Biochemist: The target is an STI1 domain-containing protein from Spiralia, with this sequence: MKETTKAAVAYQKAMELDPNCQEAIDGYRKATMAESSDPESIKRRAMNDPEVQQILGDPAMQMILQQMSKEPAAVREHLKNPEIAAKIQKLMEMGIIAIH

The starting nanobody, numbered sequentially like the target, is: EVQLVESGGGLVQAGDSLRLSCTASGRTDSIEYVAWFRQAPGKEREFVSVISLKYGSTDYADSVRGRFSISADSAKNTVYLQMNSLKPEDTAVYYCAVSHMSLKGLYRFAQYYGHWGQGTQVTVSS

Structure prediction before any mutation:
Amino acid sequence: MKETTKAAVAYQKAMELDPNCQEAIDGYRKATMAESSDPESIKRRAMNDPEVQQILGDPAMQMILQQMSKEPAAVREHLKNPEIAAKIQKLMEMGIIAIH
Amino acid sequence: EVQLVESGGGLVQAGDSLRLSCTASGRTDSIEYVAWFRQAPGKEREFVSVISLKYGSTDYADSVRGRFSISADSAKNTVYLQMNSLKPEDTAVYYCAVSHMSLKGLYRFAQYYGHWGQGTQVTVSS
């Protein structure tokens, strides 16, 4: 049985007031980790998504992600392509990457 | 640009400890992840450990969990890998890598890192 802690509720409320508050995002993430199976299981489920696997199996996308990790400015250029932007958005929605 | 310099490698005996350092210079304030990878002769580069500089969270490969510890000293722009209870299987060139993007699900995979150091040799004799 899973229960949301008081800490998780407080951080969730803080995120409602300021969605960009990194302290609240960090606190919520930490407070909810104990409710899940081990972190590897969570990552494995996201990485097993068929669309995610197709995106990450594309050599062009692998190069794009590497460029983004090397040069933050590359994000802006890649987001101009709607197909690439949609793939990046999917990876972000699944919690596989985050971009500021 | 970021430049990474590893140090602290050497020749030790099984059971010994070593501490590796990865010092970053250049655009260091936007680094999100710092990871250690290692490569033994004839093998692919494999994940060892990672630290999120933003969140402080860490992860380790199963083969080193409980023996290795990663930490960061932001004032010195340095990440450390404390390696205890070393085994001959730990013999490899150790590389640090950084990402300016949060690699939440990808940090174990070398191909997603854009900046790498030159490596430092660790040799563990039996």
């Amino acid at each position: 049985m899973k229960e949301t802690t008081k800490a998780a509720v407080a951080y969730q409320k803080a995120m409602e007031l300021d969605p960009n508050c990194q302290e609240a995002i960090d606190g919520y993430r930490k407070a909810t980790m104990a409710e899940s199976s081990d972190p590897e299981s969570i990552k494995r489920r996201a990485m097993n998504d068929p669309e995610v696997q197709q995106i990450l199996g594309d050599p062009a996308m692998q190069m794009i992600l590497q460029q983004m990790s090397k040069e933050p400015a590359a994000v802006r250029e890649h987001l101009k392509n709607p197909e690439i932007a949609a793939k990046i958005q999917k990876l972000m929605e699944m919690g596989i990457i985050a971009i500021h | 640009e970021v430049q990474l310099v590893e140090s602290g490698g050497g020749l030790v005996q099984a059971g010994d400890s070593l501490r590796l350092s990865c010092t970053a210079s250049g655009r260091t304030d936007s680094i999100e992840y710092v990871a250690w990878f290692r490569q033994a002769p004839g093998k692919e580069r494999e994940f060892v450990s990672v630290i999120s500089l933003k969140y402080g969270s860490t992860d380790y490969a199963d083969s080193v969990r409980g023996r290795f510890s990663i930490s960061a000293d932001s004032a010195k722009n340095t990440v450390y890998l404390q390696m205890n209870s070393l085994k001959p299987e730990d013999t490899a060139v150790y590389y640090c890598a950084v990402s300016h993007m949060s690699l939440k699900g990808l940090y174990r995979f070398a191909q997603y890192y854009g900046h790498w150091g030159q490596g430092t040799q660790v040799t563990v004799s039996s």

Structural biologist: All structures and binding outcomes here are computed predictions, with no measurements behind them.

Biochemist: Does binding survive the nanobody replacement Leu103→Val intact?

Structural biologist: No, it is predicted to weaken sharply. Leu103, in the CDR3 loop, only grazes target Ile96, yet with valine the binder cannot be placed reliably. The contacts don't explain this; perhaps leucine supports the loop's shape.

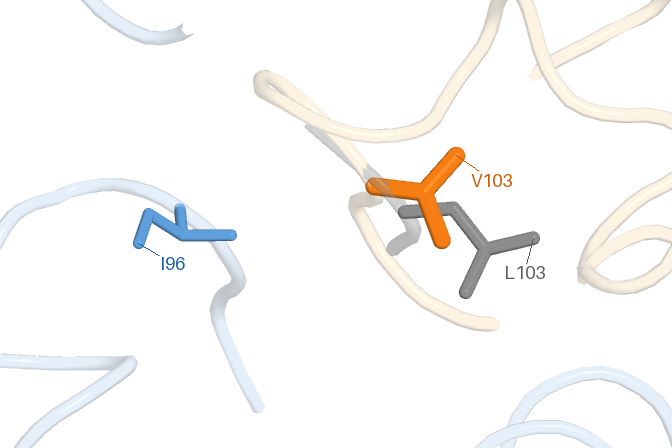
Leu103→Val beside target Ile96, with the old side chain gray, the new one orange and the target's residues blue. Each close-up shows one of several predicted models, with close polar atoms joined by dashes; the description keeps to bonds found in a majority of the models.

Biochemist: Is Met101→Ile, also in CDR3, likely to hurt the interaction?

Structural biologist: No, it is predicted to help. Methionine lies against target Leu65, Met68, Ser69, Ile97 and Ile99. Isoleucine keeps only Met68 and Ser69 here, and binder Leu106 loses target Ile97. The stiffer, beta-branched side chain may steady the loop despite touching less. This variant becomes the incumbent, the design that further replacements build on.

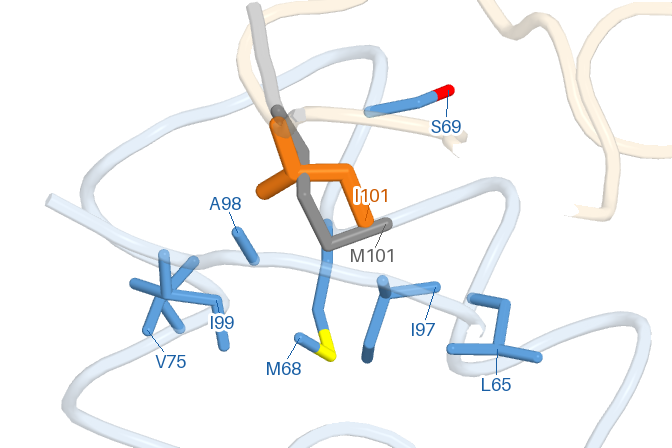
Met101→Ile among target Leu65, Met68, Ser69, Ile97 and Ile99.

Biochemist: Is binding worse or better with Tyr112→Met in CDR3?

Structural biologist: Far worse, by prediction. Like tyrosine, methionine rests against target Gln62 and Leu65 and hydrogen-bonds through its backbone to Ser69. The contacts offer no explanation, though a flat, rigid ring may fill this site better than a flexible chain.

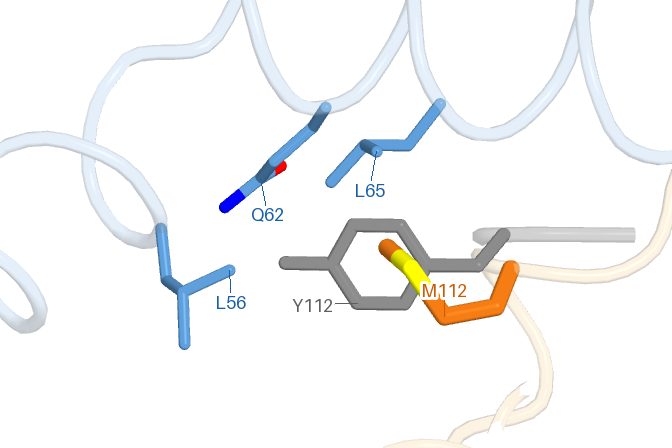
Tyr112→Met with target Leu56, Gln62 and Leu65.

Biochemist: Would the CDR3 variant Gly114→Gln bind better or worse than the incumbent?

Structural biologist: It is expected to bind much worse. Glycine's backbone hydrogen-bonds to target Ser69, whereas glutamine leaves no dependable binding arrangement. The position may lack room for a side chain, or need backbone angles that favor glycine.

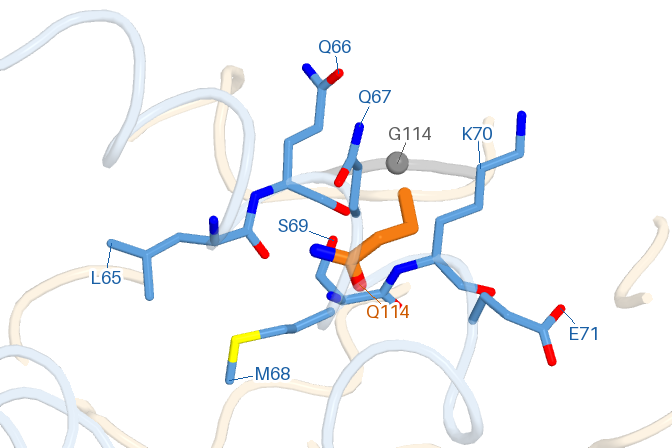
Gly114→Gln laid onto the earlier design's pose, near target Met68, Ser69 and Lys70.

Biochemist: Quick check on Tyr107→Trp in CDR3: gain, loss, or wash?

Structural biologist: A large predicted loss. Tyrosine's hydrogen bond to target Lys43 gives way to tryptophan leaning on Pro39, while binder Lys104 picks up target Ser37. The bulkier ring may shift this stretch of the loop unfavorably.

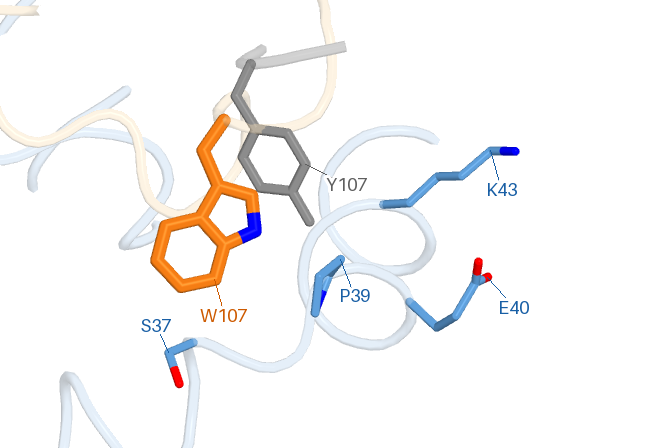
Tyr107→Trp with target Ser37, Pro39 and Lys43.

Biochemist: Does binding survive Arg27→Val/Tyr112→Val intact?

Structural biologist: No, modelled binding falls steeply. In CDR1, Val27 cannot keep arginine's salt bridge to target Glu71. Val112 retains target Leu65 and the backbone bond to Ser69 but no longer reaches Gln62, and other CDR3 contacts rearrange. Either replacement could be responsible.

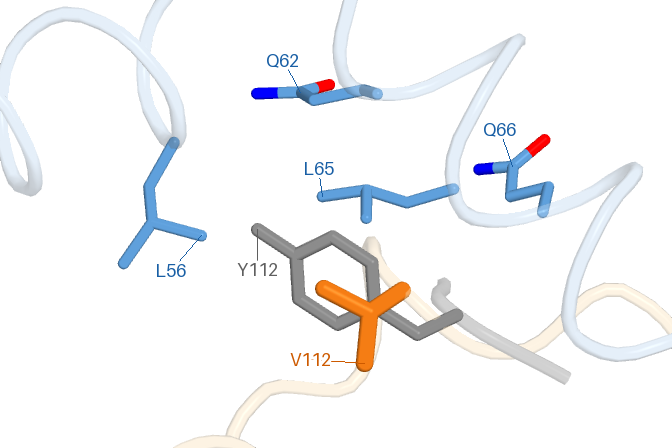
Tyr112→Val with target Gln62, Leu65 and Gln66.

Biochemist: Is Leu106→Thr in CDR3 likely to hurt?

Structural biologist: Yes, badly, according to the prediction. Leucine nestles into a hydrophobic patch of target Met47, Leu56 and Ile96; the shorter, polar threonine reaches only Leu56. Binder Arg108 also ends up near target Lys43, bringing positive charges together. Poorer burial of the patch is the likely main cost.

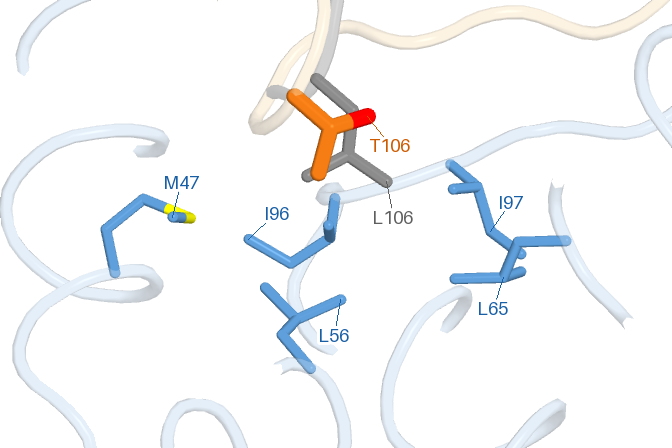
Leu106→Thr among target Met47, Leu56 and Ile96.

Biochemist: Is binding worse or better with Ile101→Met/Tyr112→Phe?

Structural biologist: Much worse in the model. Met101 recovers target Leu65, Ile97 and Ile99, while Phe112 keeps tyrosine's contacts and adds target Leu56. Extra contacts evidently guarantee nothing. Undoing the earlier gain at binder position 101 is a plausible cause, but this round cannot separate the replacements.

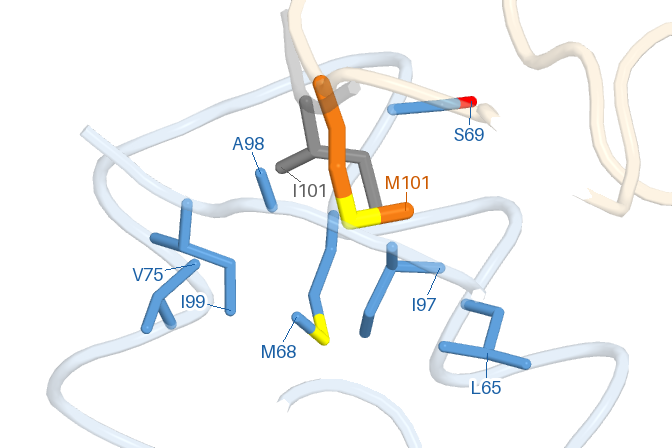
Ile101→Met among target Leu65, Met68, Ile97 and Ile99.

Biochemist: Would Tyr112→Asp/Tyr113→Phe bind better or worse than the incumbent?

Structural biologist: Far worse is the prediction, with no credible placement of the binder. Tyr113, also in CDR3, only brushes target Gln66 and Ser69, and phenylalanine preserves its ring. I suspect the charged Asp112 more, since it replaces a ring lying against hydrophobic target Leu65, but neither change is isolated.

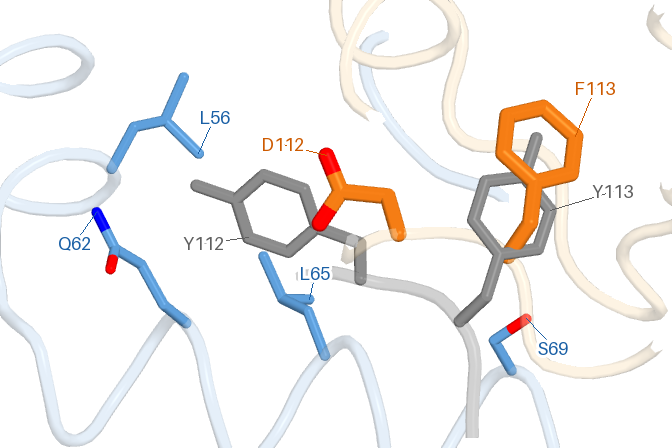
Tyr112→Asp/Tyr113→Phe with target Gln62, Leu65 and Ser69.

Biochemist: And Tyr112→Asn/Gly114→Gln: gain, loss, or wash?

Structural biologist: A heavy computed loss. Both original residues bond through their backbones to target Ser69, and the variant finds no trustworthy fit. Gln114 has that effect alone, so we learn little about Asn112.

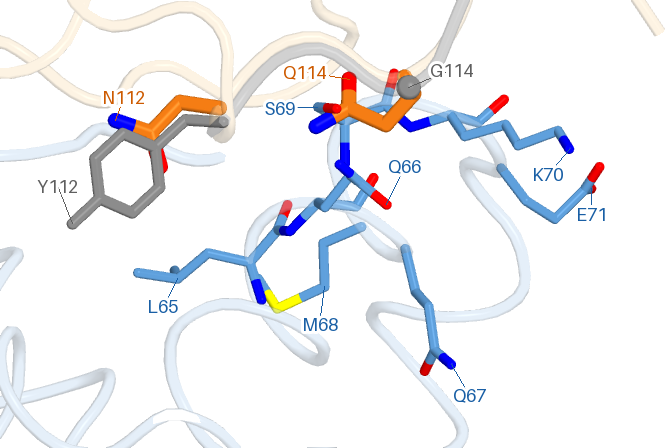
Tyr112→Asn/Gly114→Gln laid onto the earlier design's pose, near target Leu65, Gln66 and Ser69.

Biochemist: Does binding survive Lys54→Arg/Ser102→Met intact?

Structural biologist: Yes, and it is predicted to improve. In CDR2, Arg54 touches and hydrogen-bonds to target His100, as lysine does. In CDR3, Met102 keeps serine's packing and backbone pairing with target Ala98 and also reaches that histidine, while binder Glu32 loses its hydrogen bond to it. Fuller coverage of the histidine may help, though neither replacement can claim the credit alone. Both enter the incumbent.

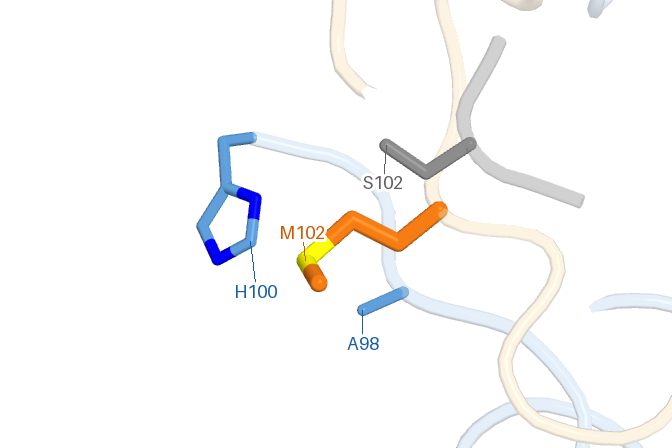
Ser102→Met with target Ala98 and His100.

Biochemist: Is Ser99→Leu/Leu106→Tyr, both in CDR3, likely to hurt the interaction?

Structural biologist: Yes, the expected damage is severe. Ser99 sits against target Ser69, and Leu106 against target Leu56 and Ile96; with both enlarged, the binder's position becomes uncertain. Crowding at either site could account for it.

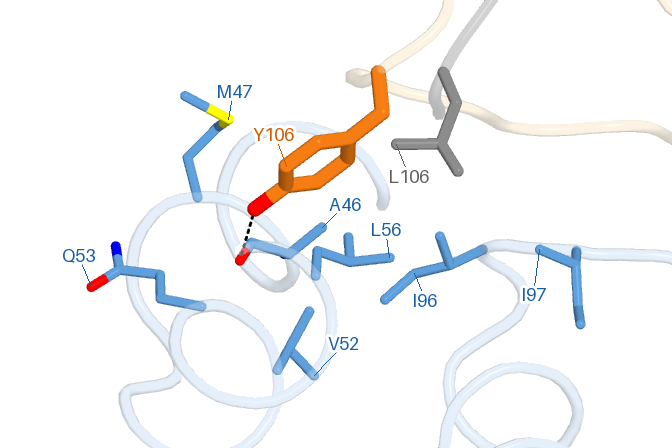
Leu106→Tyr among target Met47, Leu56 and Ile96.

Biochemist: Is binding worse or better with Gly105→Pro in CDR3?

Structural biologist: Predicted binding is far worse. Proline touches target Ile42, Lys43 and Ile96, but glycine's backbone-to-backbone hydrogen bond with Ile96 disappears. Proline has no amide hydrogen to donate and restricts the backbone, so it probably disrupts the pairing of the chains.

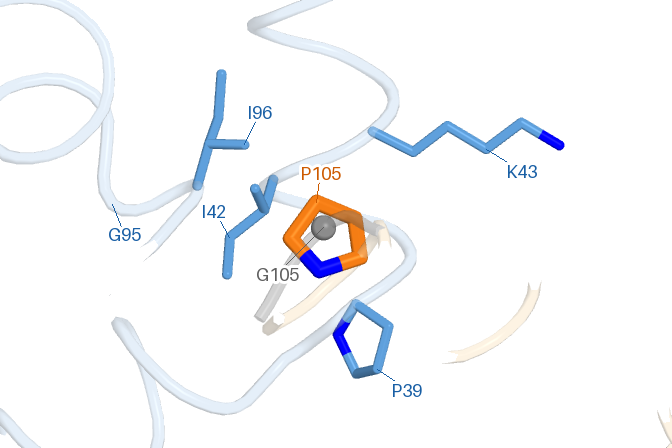
Gly105→Pro with target Ile42, Lys43 and Ile96.

Biochemist: Would the Tyr107→Phe variant bind better or worse than the incumbent?

Structural biologist: Neither; it is modelled as about the same. In this incumbent Tyr107 makes no consistent target contact, and neither does phenylalanine. The hydroxyl looks dispensable, which suggests tryptophan's problem is bulk. Tyrosine stays.

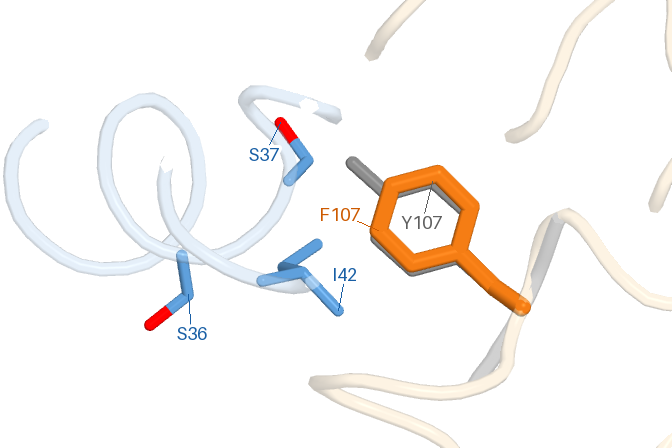
Tyr107→Phe, with the old binder laid onto the new pose, near target Ser36, Ser37 and Ile42.

Biochemist: Quick check on Gly105→Ala: gain, loss, or wash?

Structural biologist: A predicted gain. Alanine preserves the backbone bond with target Ile96 and adds packing against Lys43, Met47 and Ile96. Binder Lys104 also gains target Ile97, and binder Leu106 regains target Met47. A methyl group seems to fill a small space without sacrificing the bond that proline loses. Ala105 joins the incumbent.

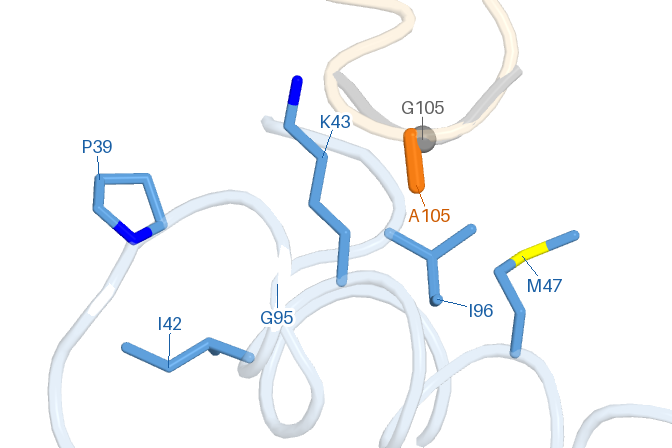
Gly105→Ala with target Lys43, Met47 and Ile96.

Biochemist: Does binding survive Arg54→Ser/Leu103→Ile intact?

Structural biologist: No, computed binding weakens greatly. Short Ser54 loses arginine's hydrogen bond to target His100 and scarcely reaches it. Ile103, like leucine, only skims target Ile96 and Ile97, while binder Ala105 loses target Met47. The histidine contact is an obvious suspect, but isoleucine is beta-branched like the poorly tolerated Val103, so either change may matter.

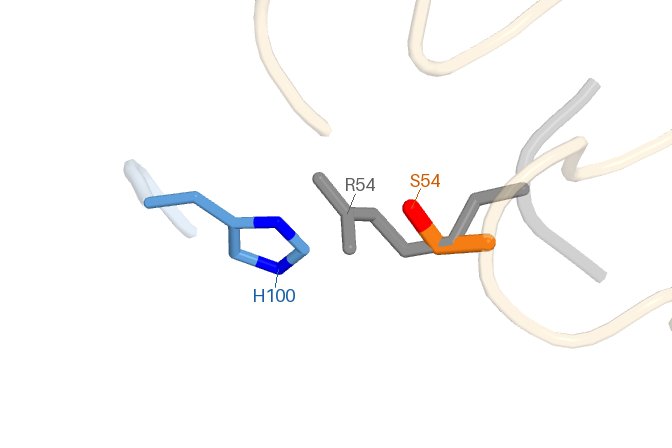
Arg54→Ser beside target His100.

Biochemist: Is Tyr112→Phe on its own likely to hurt?

Structural biologist: No, the predicted interaction stays about the same. Phenylalanine keeps target Gln62, Leu65 and the backbone bond to Ser69, and adds Leu56. The ring apparently matters more than the hydroxyl, which points to Met101 as the cost in the earlier paired round, although the background differs. The incumbent keeps tyrosine.

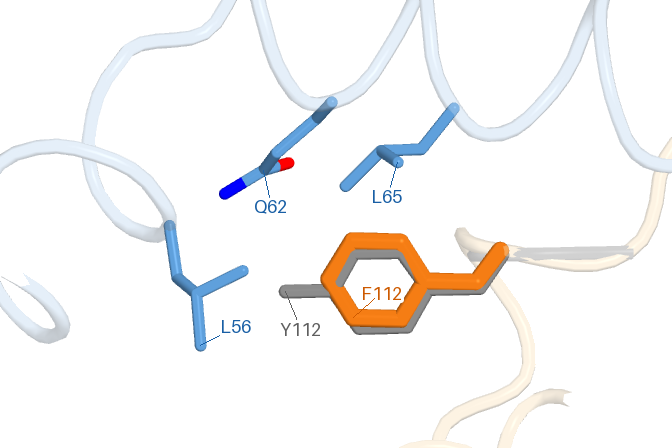
Tyr112→Phe with target Leu56, Gln62 and Leu65.

Biochemist: Is binding worse or better with Ser99→Leu alone?

Structural biologist: Much worse, as modelled. Although larger, leucine hardly meets target Ser69. Binder Ile101, Met102 and Ala105 also lose their contacts in the incumbent with target Ile99, His100 and Met47, respectively, while new ones form at target Pro39 and Ile42. Bulk here probably displaces the loop. It could also explain the round pairing it with Tyr106, leaving that tyrosine's effect unknown.

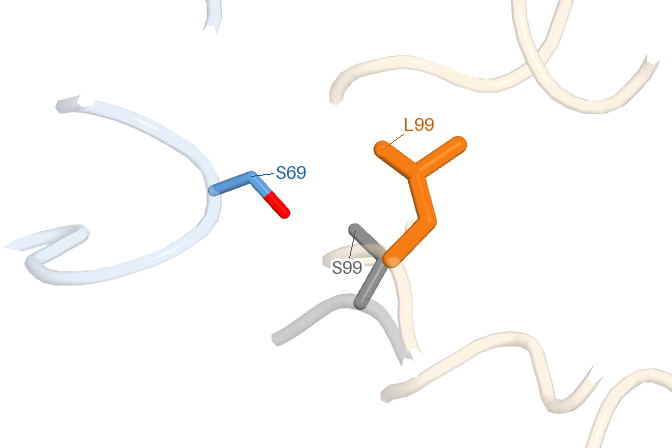
Ser99→Leu, with the old binder laid onto the new pose, beside target Ser69.

Biochemist: Would Leu103→Tyr/Tyr113→Ile bind better or worse than the incumbent?

Structural biologist: It is predicted to bind far worse. Tyr103 gains hydrogen bonds to target Ser69 and the Leu65 backbone, and presses against Ser69 and Ile97; Ile113 only grazes target Gln66. Meanwhile binder Arg54 loses its bond to target His100, and binder Lys104 and Ala105 lose target Ile97 and Lys43, respectively. The new contacts may come at the expense of the overall fit, with either replacement to blame.

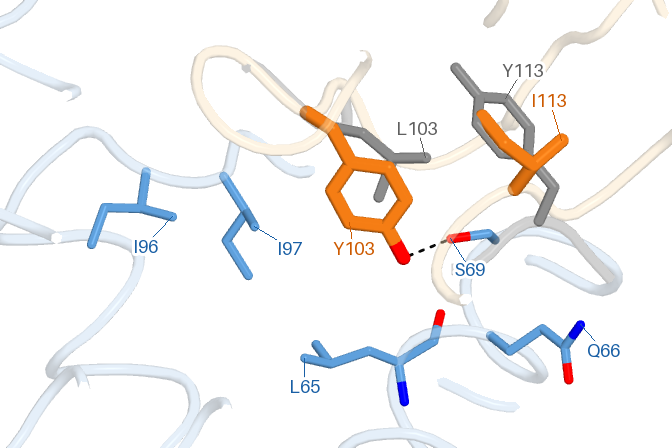
Leu103→Tyr/Tyr113→Ile with target Leu65, Gln66, Ser69 and Ile97.

Biochemist: Which design is best overall?

Structural biologist: The one carrying Lys54→Arg/Met101→Ile/Ser102→Met/Gly105→Ala. It is predicted to bind far better than the start, with a confidently modelled interface. Its sequence is: EVQLVESGGGLVQAGDSLRLSCTASGRTDSIEYVAWFRQAPGKEREFVSVISLRYGSTDYADSVRGRFSISADSAKNTVYLQMNSLKPEDTAVYYCAVSHIMLKALYRFAQYYGHWGQGTQVTVSS

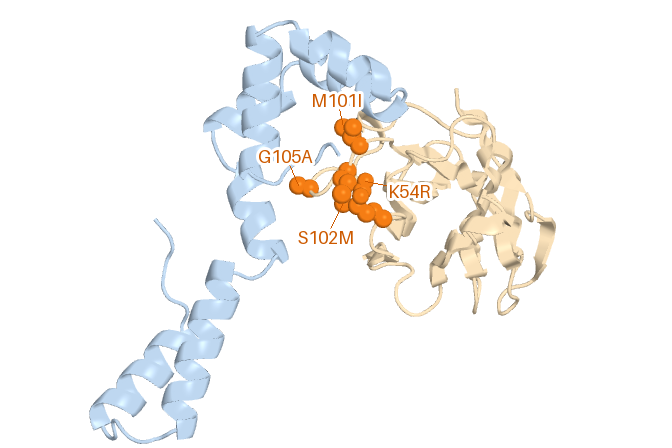
The whole final complex, with the target pale blue, the binder pale orange and side chains that differ from the start as orange spheres.

Biochemist: What does this target want from a binder?

Structural biologist: The predictions favor an interface carried by CDR3 and its backbone hydrogen bonds. Binder His100, Tyr112 and Gly114 bond to target Ser69, binder Met102 pairs with target Ala98, and binder Lys104 and Ala105 pair with target Ile96.

Around those bonds, they favor closely fitting side chains: isoleucine at 101 against target Met68, alanine at 105 and leucine at 106 on the hydrophobic patch around target Met47 and Ile96, and tyrosine or phenylalanine at 112 against target Leu65. Binder Arg54 and Met102 are favored as a pair around target His100. Binder Arg27 supplies a salt bridge to target Glu71, though its separate value is unknown.

In the binder, the predictions argue against bulk at Ser99 or Gly114, proline at 105, a short polar residue at 106, tryptophan at 107 and losing the ring at 112. They also favor keeping Leu103, which may shape the loop even though it makes so little contact with the target.